The target was cytochrome C from Mesorhizobium soli: MFVLLAAAFPACILAAQERPNGQEEFRTYCASCHGISGRGNGIMAELLVKKPADLTVLAKNNGGRFPQDKVIATIDGRVEVAGHGAREMPVWGKIFRSDHEATNSAVSAEDRILALAYYIRSIQQR

The starting binder was a nanobody, numbered sequentially along its chain: QVQLQESGGGLVQAGGSLRLTCALSERTLSHISMGWFRQPPGKEREFVASLFGPIDLAHYTDSVKGRFTISRDNAENTLYLQMNSLKTEDTAVYYCAASRKPAFFFAELYQYWGQGTQVTVSS

Structure prediction before any mutation:
């Protein structure tokens, strides 16, 4: 008496996790201060007490190594960038979490922060 | 759904002051651009002032610099426009606006708008 084990294929409907576009997020939230190219020359830069950082030289100023964990923490608002005041840079972690709650978005604040950090890495000068 | 309600408009003599108030139905933290626009009689709507809320960065059109002050109160979920040294050319319907994205002085980027409040400055 053979018991046919029906292999139930698990219906792994893996909801494709939506990934934010780091360049688009940067253009939307960062470029008004840091500039489209990330050089600290955005249209709002002249309204700030401190000039926005040139984001293209972070690796160059760190011995050639992109300081990814520090960049993530700075965007999240957990640390200040050396030589710049955090007073005039938004606490993006808090803002993105608030926006996520208000819009019930599938994209987490953490994913948006990571996408920004990866984009900033991609614009580093040699 | 975000609702904005302006108040504080009225009739004032030139040189006088008014304070406009905008009550937001949603927390101001989730709206990182807030602004005031106005429509003078027979003219297009124009930018007056904006506040980039996260850092309280204010920007003003040139004709109101030094006379108008934009501010907010997070505890009361309210945006203000203090208008001093009013001139007859300040006569307009004033609108409050908000956005969850940076909009600054670009009216088309604002997602939410109030109904407007009339300000009339007599000479």
């Amino acid at each position: 008496m053979f018991v046919l084990l029906a292999a139930a294929f698990p219906a792994c409907i893996l909801a494709a996790q939506e990934r934010p576009n780091g360049q688009e997020e940067f253009r939307t939230y960062c470029a008004s201060c840091h500039g489209i190219s990330g050089r600290g020359n955005g249209i709002m830069a002249e309204l700030l007490v401190k000039k926005p950082a040139d984001l293209t030289v972070l690796a160059k100023n760190n011995g050639g190594r992109f300081p990814q964990d520090k960049v993530i923490a700075t965007i999240d608002g957990r640390v200040e960038v050396a030589g710049h005041g955090a007073r005039e840079m938004p606490v993006w972690g808090k803002i993105f979490r608030s926006d996520h709650e208000a819009t019930n978005s599938a994209v987490s604040a953490e994913d948006r922060i990571l996408a920004l950090a990866y984009y900033i890495r991609s614009i580093q000068q040699r | 759904q975000v609702q904005l309600q302006e108040s504080g408009g009225g009739l004032v003599q030139a040189g006088g002051s008014l304070r406009l108030t905008c009550a937001l139905s949603e927390r101001t933290l989730s709206h990182i651009s807030m602004g005031w626009f106005r429509q003078p009689p027979g003219k297009e709507r124009e930018f007056v002032a904006s506040l980039f809320g996260p850092i309280d960065l204010a920007h003003y059109t040139d004709s109101v610099k030094g006379r108008f002050t934009i501010s907010r109160d997070n505890a009361e979920n309210t945006l203000y426009l203090q208008m001093n040294s009013l001139k007859t050319e300040d006569t307009a319907v004033y609108y409050c606006a908000a956005s969850r994205k940076p909009a600054f002085f670009f009216a088309e980027l604002y997602q939410y708008w109030g109904q407007g409040t009339q300000v009339t400055v007599s000479s």

All structures and effects described here were computed from predicted interfaces, not measured.

The first mutant was D56N/F106Y, in CDR2 and CDR3 respectively. Neither original residue had a steady contact with the target. The predicted consequence was strengthened binding, and the mutant became the template. N56 and Y106 also stayed clear of the target, but binder F105 now rested against target M44. Any benefit was probably indirect and could not be assigned to either edit.

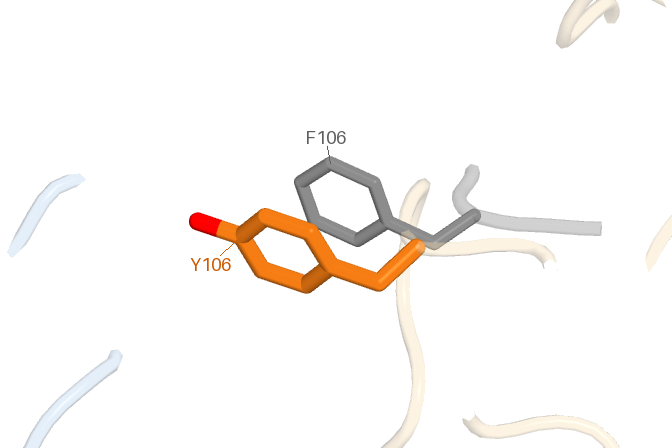
F106Y, with the old side chain in gray and the new one in orange; target residues, blue in these close-ups, are too distant to appear here. In every panel, a dashed line is a polar contact in that particular model; a bond that most other predictions lack is treated as absent in the text.

G53V/A58T/P102V changed two CDR2 residues and one in CDR3. G53 had no stable contact, A58 grazed target L47, and P102 lay against target T28 and Y29. The mutant showed a large loss of predicted affinity. No reliable binding arrangement emerged, so there were no new contacts to explain the loss or single out an edit.

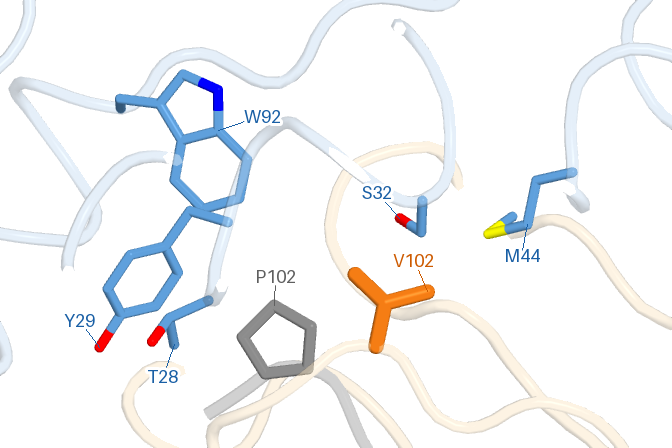
P102V, with target T28, Y29, S32, M44 and W92.

P102V/L109D altered only CDR3, replacing the proline beside target T28 and Y29 and a leucine that did not engage the target. This mutant would be expected to bind far more weakly than the template. V102 kept the proline's partners and also reached target W92, while D109 touched nothing consistently. In CDR2, binder L57 lost its hold on target L47. The new charge at 109 may have disturbed the binder's loops, although the contacts did not establish this.

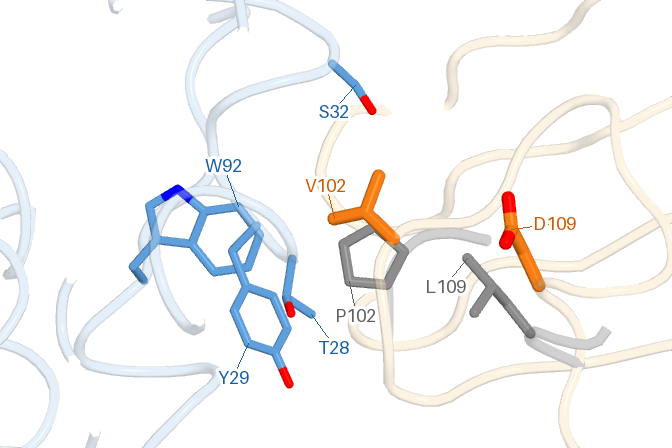
P102V and L109D, with target T28, Y29, S32 and W92.

In A58T/F105V/Q111D, the residues replaced were A58, at the fringe of target L47, F105, which leaned on target I43 and M44, and the noncontacting Q111 in CDR3. The predicted outcome for target engagement was a loss. T58 still only brushed L47, D111 remained out of contact, and V105 no longer reached the hydrophobic pair, though binder L57 picked up target M44. Removing the ring may have left that patch less well covered in this particular combination.

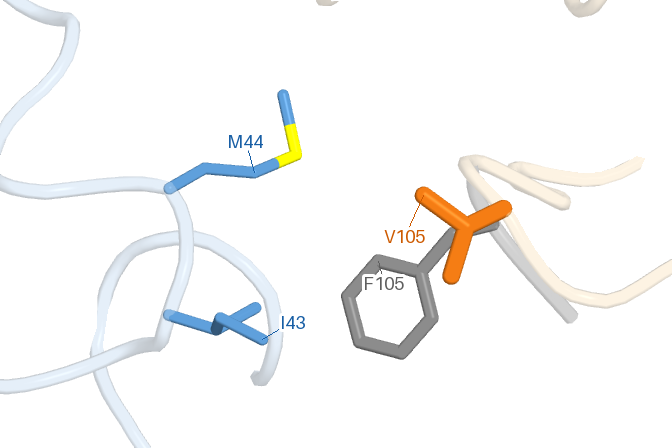
F105V, with target I43 and M44.

S30R/L57Q edited CDR1 and CDR2. S30 had lightly touched target S98 and A102, and L57 had nestled against target L47 and L48. The consequence was greatly weakened binding in the prediction, with no dependable placement of the binder. Glutamine's polar amide would be a poor partner for two leucines, and arginine needs much more room than serine, so either edit could have been responsible.

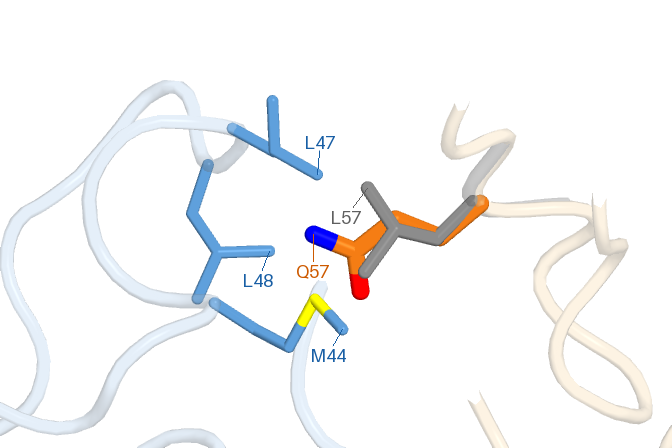
L57Q, overlaid on the template's pose, with target M44, L47 and L48.

F52V/K101G/F105Y involved three contacting residues. F52 in CDR2 sat against target P90 and W92, K101 in CDR3 against target T28 and Y29, and F105 against target I43 and M44. Predicted affinity fell sharply. The complex could not be modelled with confidence. Valine would offer proline and tryptophan much less surface than an aromatic ring, and glycine would remove the lysine side chain while loosening the loop. The effect of the added hydroxyl at 105 could not be separated from these.

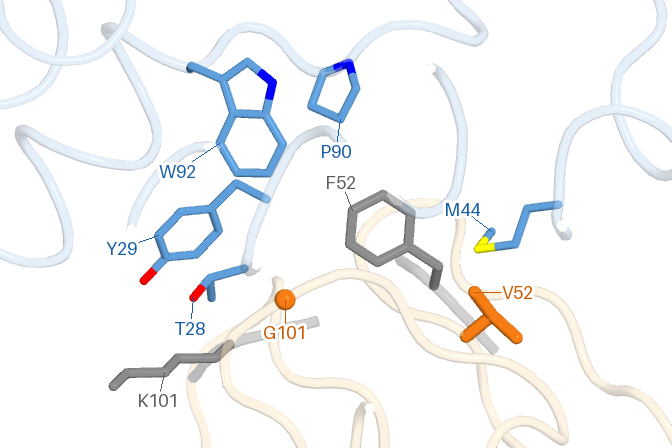
F52V and K101G, with target T28, Y29, M44, P90 and W92.

I55E/K101N/F104Y again spanned CDR2 and CDR3. I55 had covered target E88, M89 and P90, K101 had met target T28 and Y29, and F104 had rested on target S32 and M44. One would expect this mutant to bind much less tightly than the template. Its position on the target was left uncertain. A glutamate at 55 would trade hydrophobic contact for a negative charge near target E88, a plausible liability, but the shorter side chain at 101 and the hydroxyl at 104 could also have contributed.

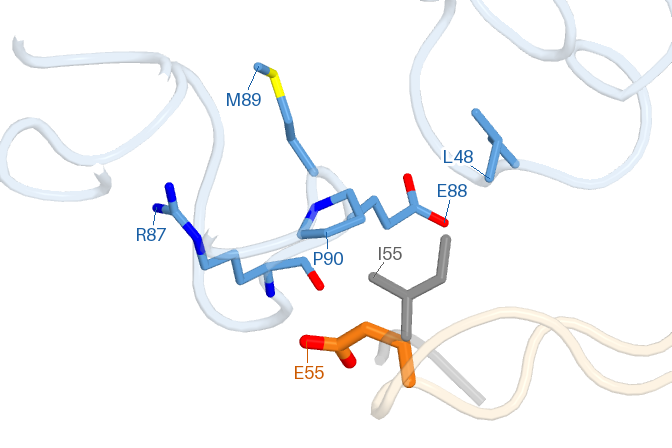
I55E, superimposed on the template's pose, with target L48, R87, E88, M89 and P90.

F52Q/F104Y made two interface phenylalanines more polar: F52, next to target P90 and W92, and F104, next to target S32 and M44. The modelled outcome for engagement was a large loss. Again, no trustworthy bound structure was found. Together with the mutant containing F52V, this suggested that target P90 and W92 suited a broad nonpolar ring, although position 52 had not been changed alone.

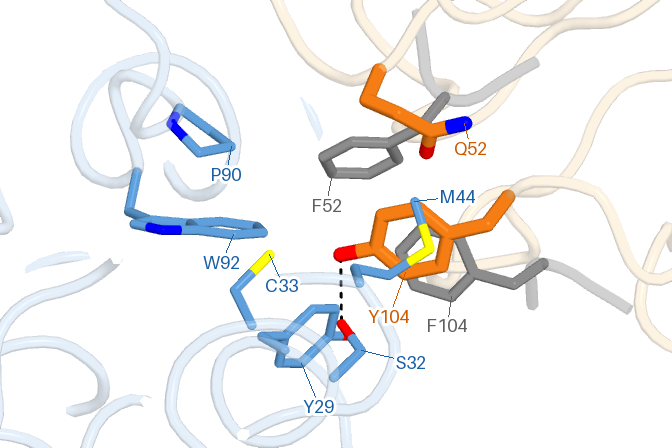
F104Y and F52Q, with target Y29, S32, C33, M44, P90 and W92.

I32L/F104Y paired the same tyrosine edit, beside target S32 and M44, with a change of branching at CDR1 residue I32, which touched target W92. The predicted consequence was weakened binding. Y104 kept the phenylalanine's contacts and formed a hydrogen bond with target S32, and binder H31 gained contact with target I95 and a hydrogen bond to target S98. However, L32 fell away from W92, and binder F52, P102 and F105 lost target W92, T28 and M44, respectively. The added hydrogen bonds apparently did not make up for the lost packing.

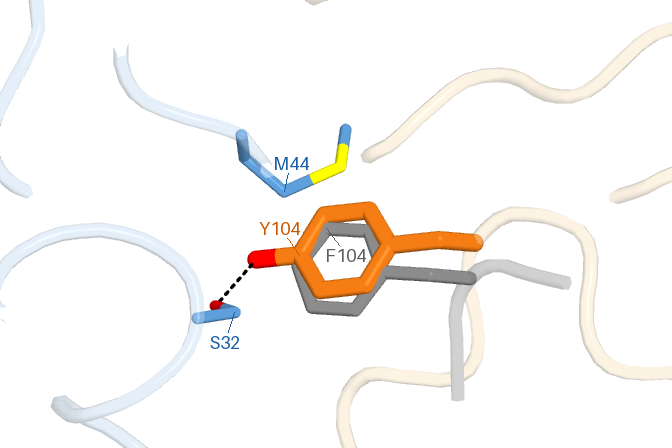
F104Y, with target S32 and M44.

H59S/F104N substituted small polar residues for two rings. H59 in CDR2 had lain against target L47, and F104 against target S32 and M44. The mutant suffered a steep drop in predicted affinity. S59 only skimmed target M44 and L47, as did N104 with target S32, I43 and M44. Binder H31 found target I95 and hydrogen-bonded to target D99, but binder I32 lost target W92, and binder F52 left target P90 and W92 for target S32. The smaller side chains probably covered the hydrophobic surface too poorly to hold the binder in place.

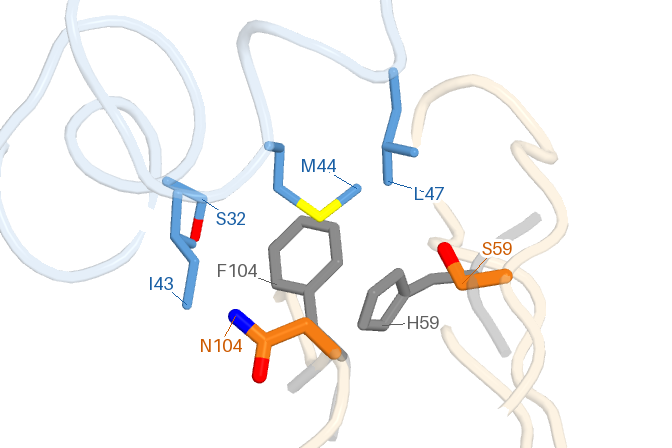
F104N and H59S, with target S32, I43, M44 and L47.

P102V/F105V/Q111D recombined earlier CDR3 edits. In the template, P102 touched target T28 and Y29, F105 touched target I43 and M44, and Q111 had no lasting contact. This mutant would be expected to bind more tightly, and it became the template. V102 retained Y29, while V105 and D111 stood clear of the target and binder F104 left target S32. Elsewhere, the backbone of binder L29 hydrogen-bonded to target S98, binder I32 reached target Y29, and binder F52 reached target M44. Since each edit had appeared in a losing mutant, the gain probably came from how the combination reseated the loops.

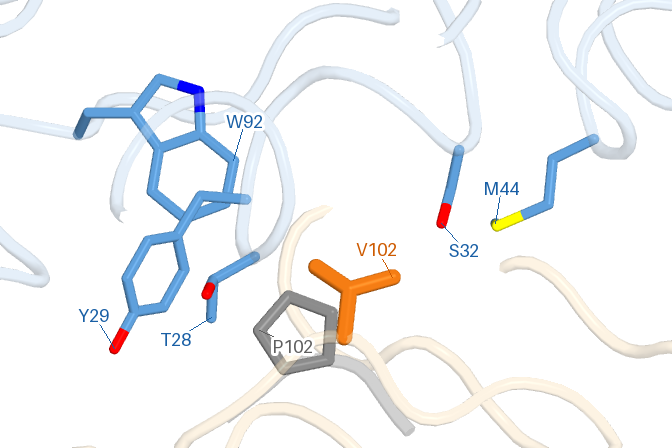
P102V, with target T28, Y29, S32, M44 and W92.

G53V/A58T returned to two CDR2 residues, neither of which steadily touched the target in the new template. The predicted outcome for engagement was an improvement, and both edits were carried forward. V53 and T58 made no stable contacts either, but binder L29 now settled against target S98. The contacts explained little, although the branched residues may have steadied CDR2. Notably, G53V/A58T/P102V had fared very poorly without F105V/Q111D, so the effect appeared to depend on the surrounding sequence.

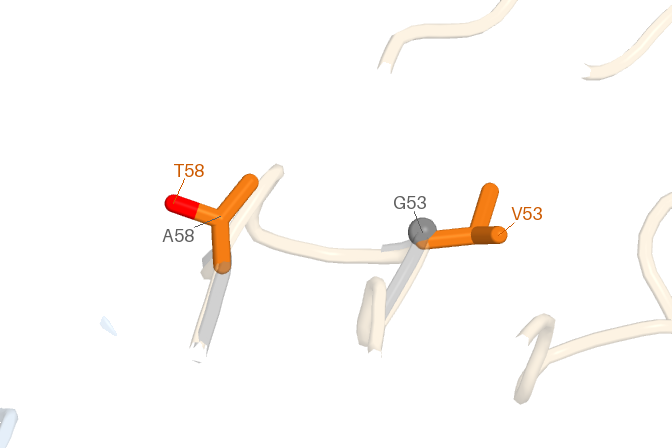
G53V and A58T, with no target residue near enough to be shown.

F52L/I55N edited the contacting face of CDR2. F52 had spanned target M44, P90 and W92, and I55 had lain along target E88 and P90. The consequence was severely weakened binding in the prediction, with no well-defined complex. Leucine preserved hydrophobicity but not the flat ring, and asparagine put a polar group beside the target's proline. Either could have loosened the packing around P90.

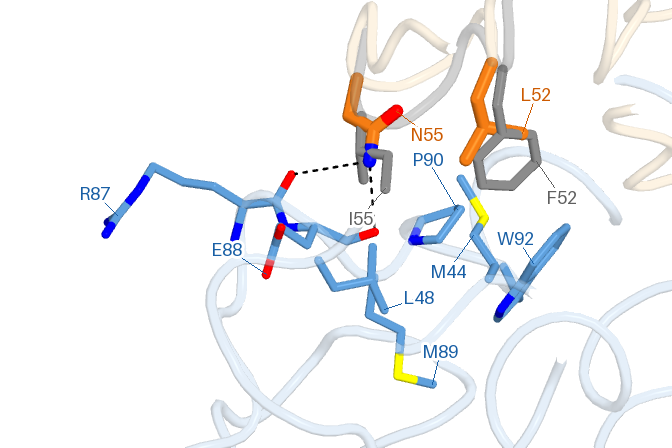
I55N and F52L, with target M44, L48, R87, E88, M89, P90 and W92.

I32M/I55F/F104W introduced longer or bulkier hydrophobic residues in all three CDRs. I32 had contacted target Y29, W92 and I95, I55 target E88 and P90, and F104 target I43, M44 and L47. Predicted affinity was far lower. No convincing docked arrangement was obtained. These sites may have needed a particular shape as well as nonpolar character, though it was unclear which replacement fitted badly.

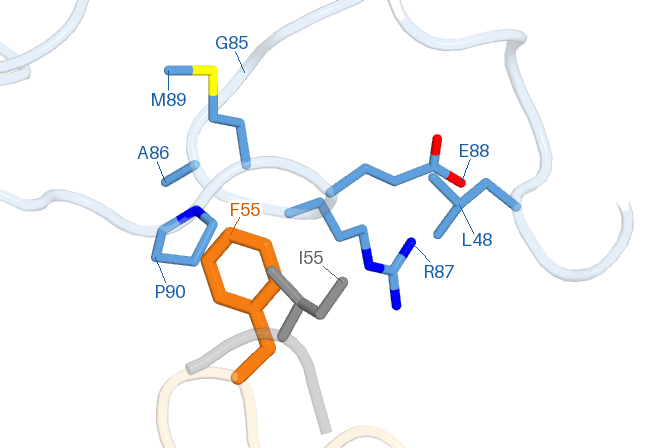
I55F, with target L48, G85, A86, R87, E88, M89 and P90.

L29Y/F104V enlarged a CDR1 side chain and shrank one in CDR3. Binder L29 had touched target S98 and hydrogen-bonded to it through the backbone, while F104 had covered target I43, M44 and L47. One would expect much weaker binding than with the template. The new tyrosine met target A102 instead of S98, and V104 kept M44 and L47 but not I43. Binder V102 gained target S32 and M44, but binder F52 lost target W92, and the hydrogen bonds from binder T28 and S30 to target S98 and D99 disappeared. The tyrosine may have displaced CDR1 while the valine underfilled its site.

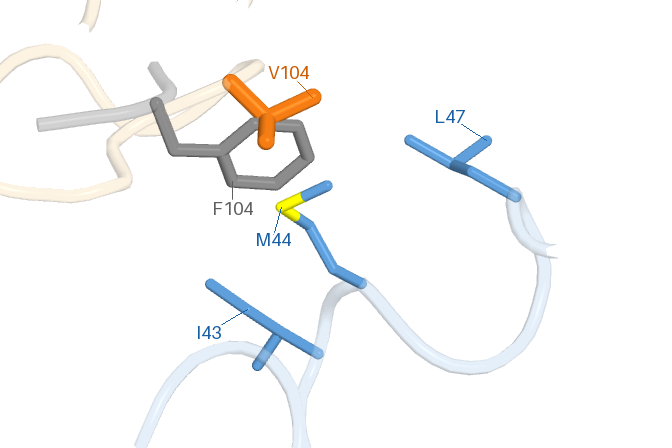
F104V, with target I43, M44 and L47.

The best design overall was G53V/D56N/A58T/P102V/F105V/F106Y/Q111D, which had a confidently modelled interface and was predicted to bind far better than the starting nanobody: QVQLQESGGGLVQAGGSLRLTCALSERTLSHISMGWFRQPPGKEREFVASLFVPINLTHYTDSVKGRFTISRDNAENTLYLQMNSLKTEDTAVYYCAASRKVAFVYAELYDYWGQGTQVTVSS

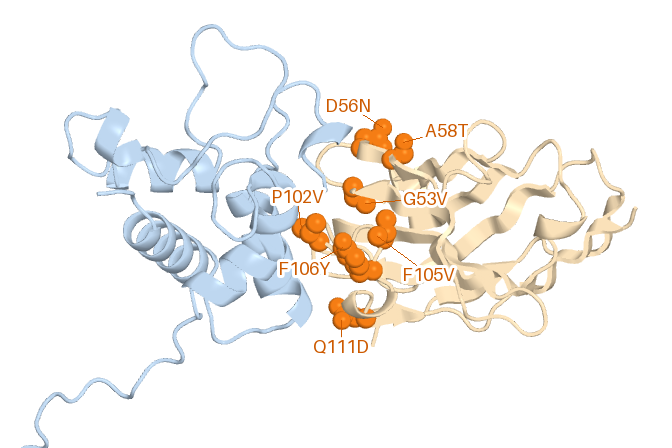
The final complex, with the target in pale blue, the binder in pale orange and side chains that differ from the start as orange spheres.

The predictions favored a closely fitted hydrophobic core on this target. It comprised aromatic rings at binder 52, against target M44, P90 and W92, and at binder 104, against target I43, M44 and L47, with phenylalanine preferred in both places. Isoleucine suited binder 32, against target Y29, W92 and I95, and binder 55, against target E88 and P90. Binder P54 covered target P90 and I95, while binder L57 and H59 covered target L47. These preferences were inferred from mutants with several edits each.

Polar contacts completed the modelled interface. Binder T28 and the L29 backbone hydrogen-bonded to target S98, while target D99 took a hydrogen bond from binder S30 and a salt bridge from binder R100. The long side chain of binder K101 lay against target T28, and binder V102 touched target Y29 and formed a backbone-to-backbone hydrogen bond with target T28.

The predictions disfavored mutants that made the core smaller, bulkier or more polar, even when a hydrogen bond was gained, as well as those that enlarged binder 29 or 30 or shortened binder 101. They favored keeping the core intact and varying nearby loop positions in combination, since edits that lost in one background could gain in another.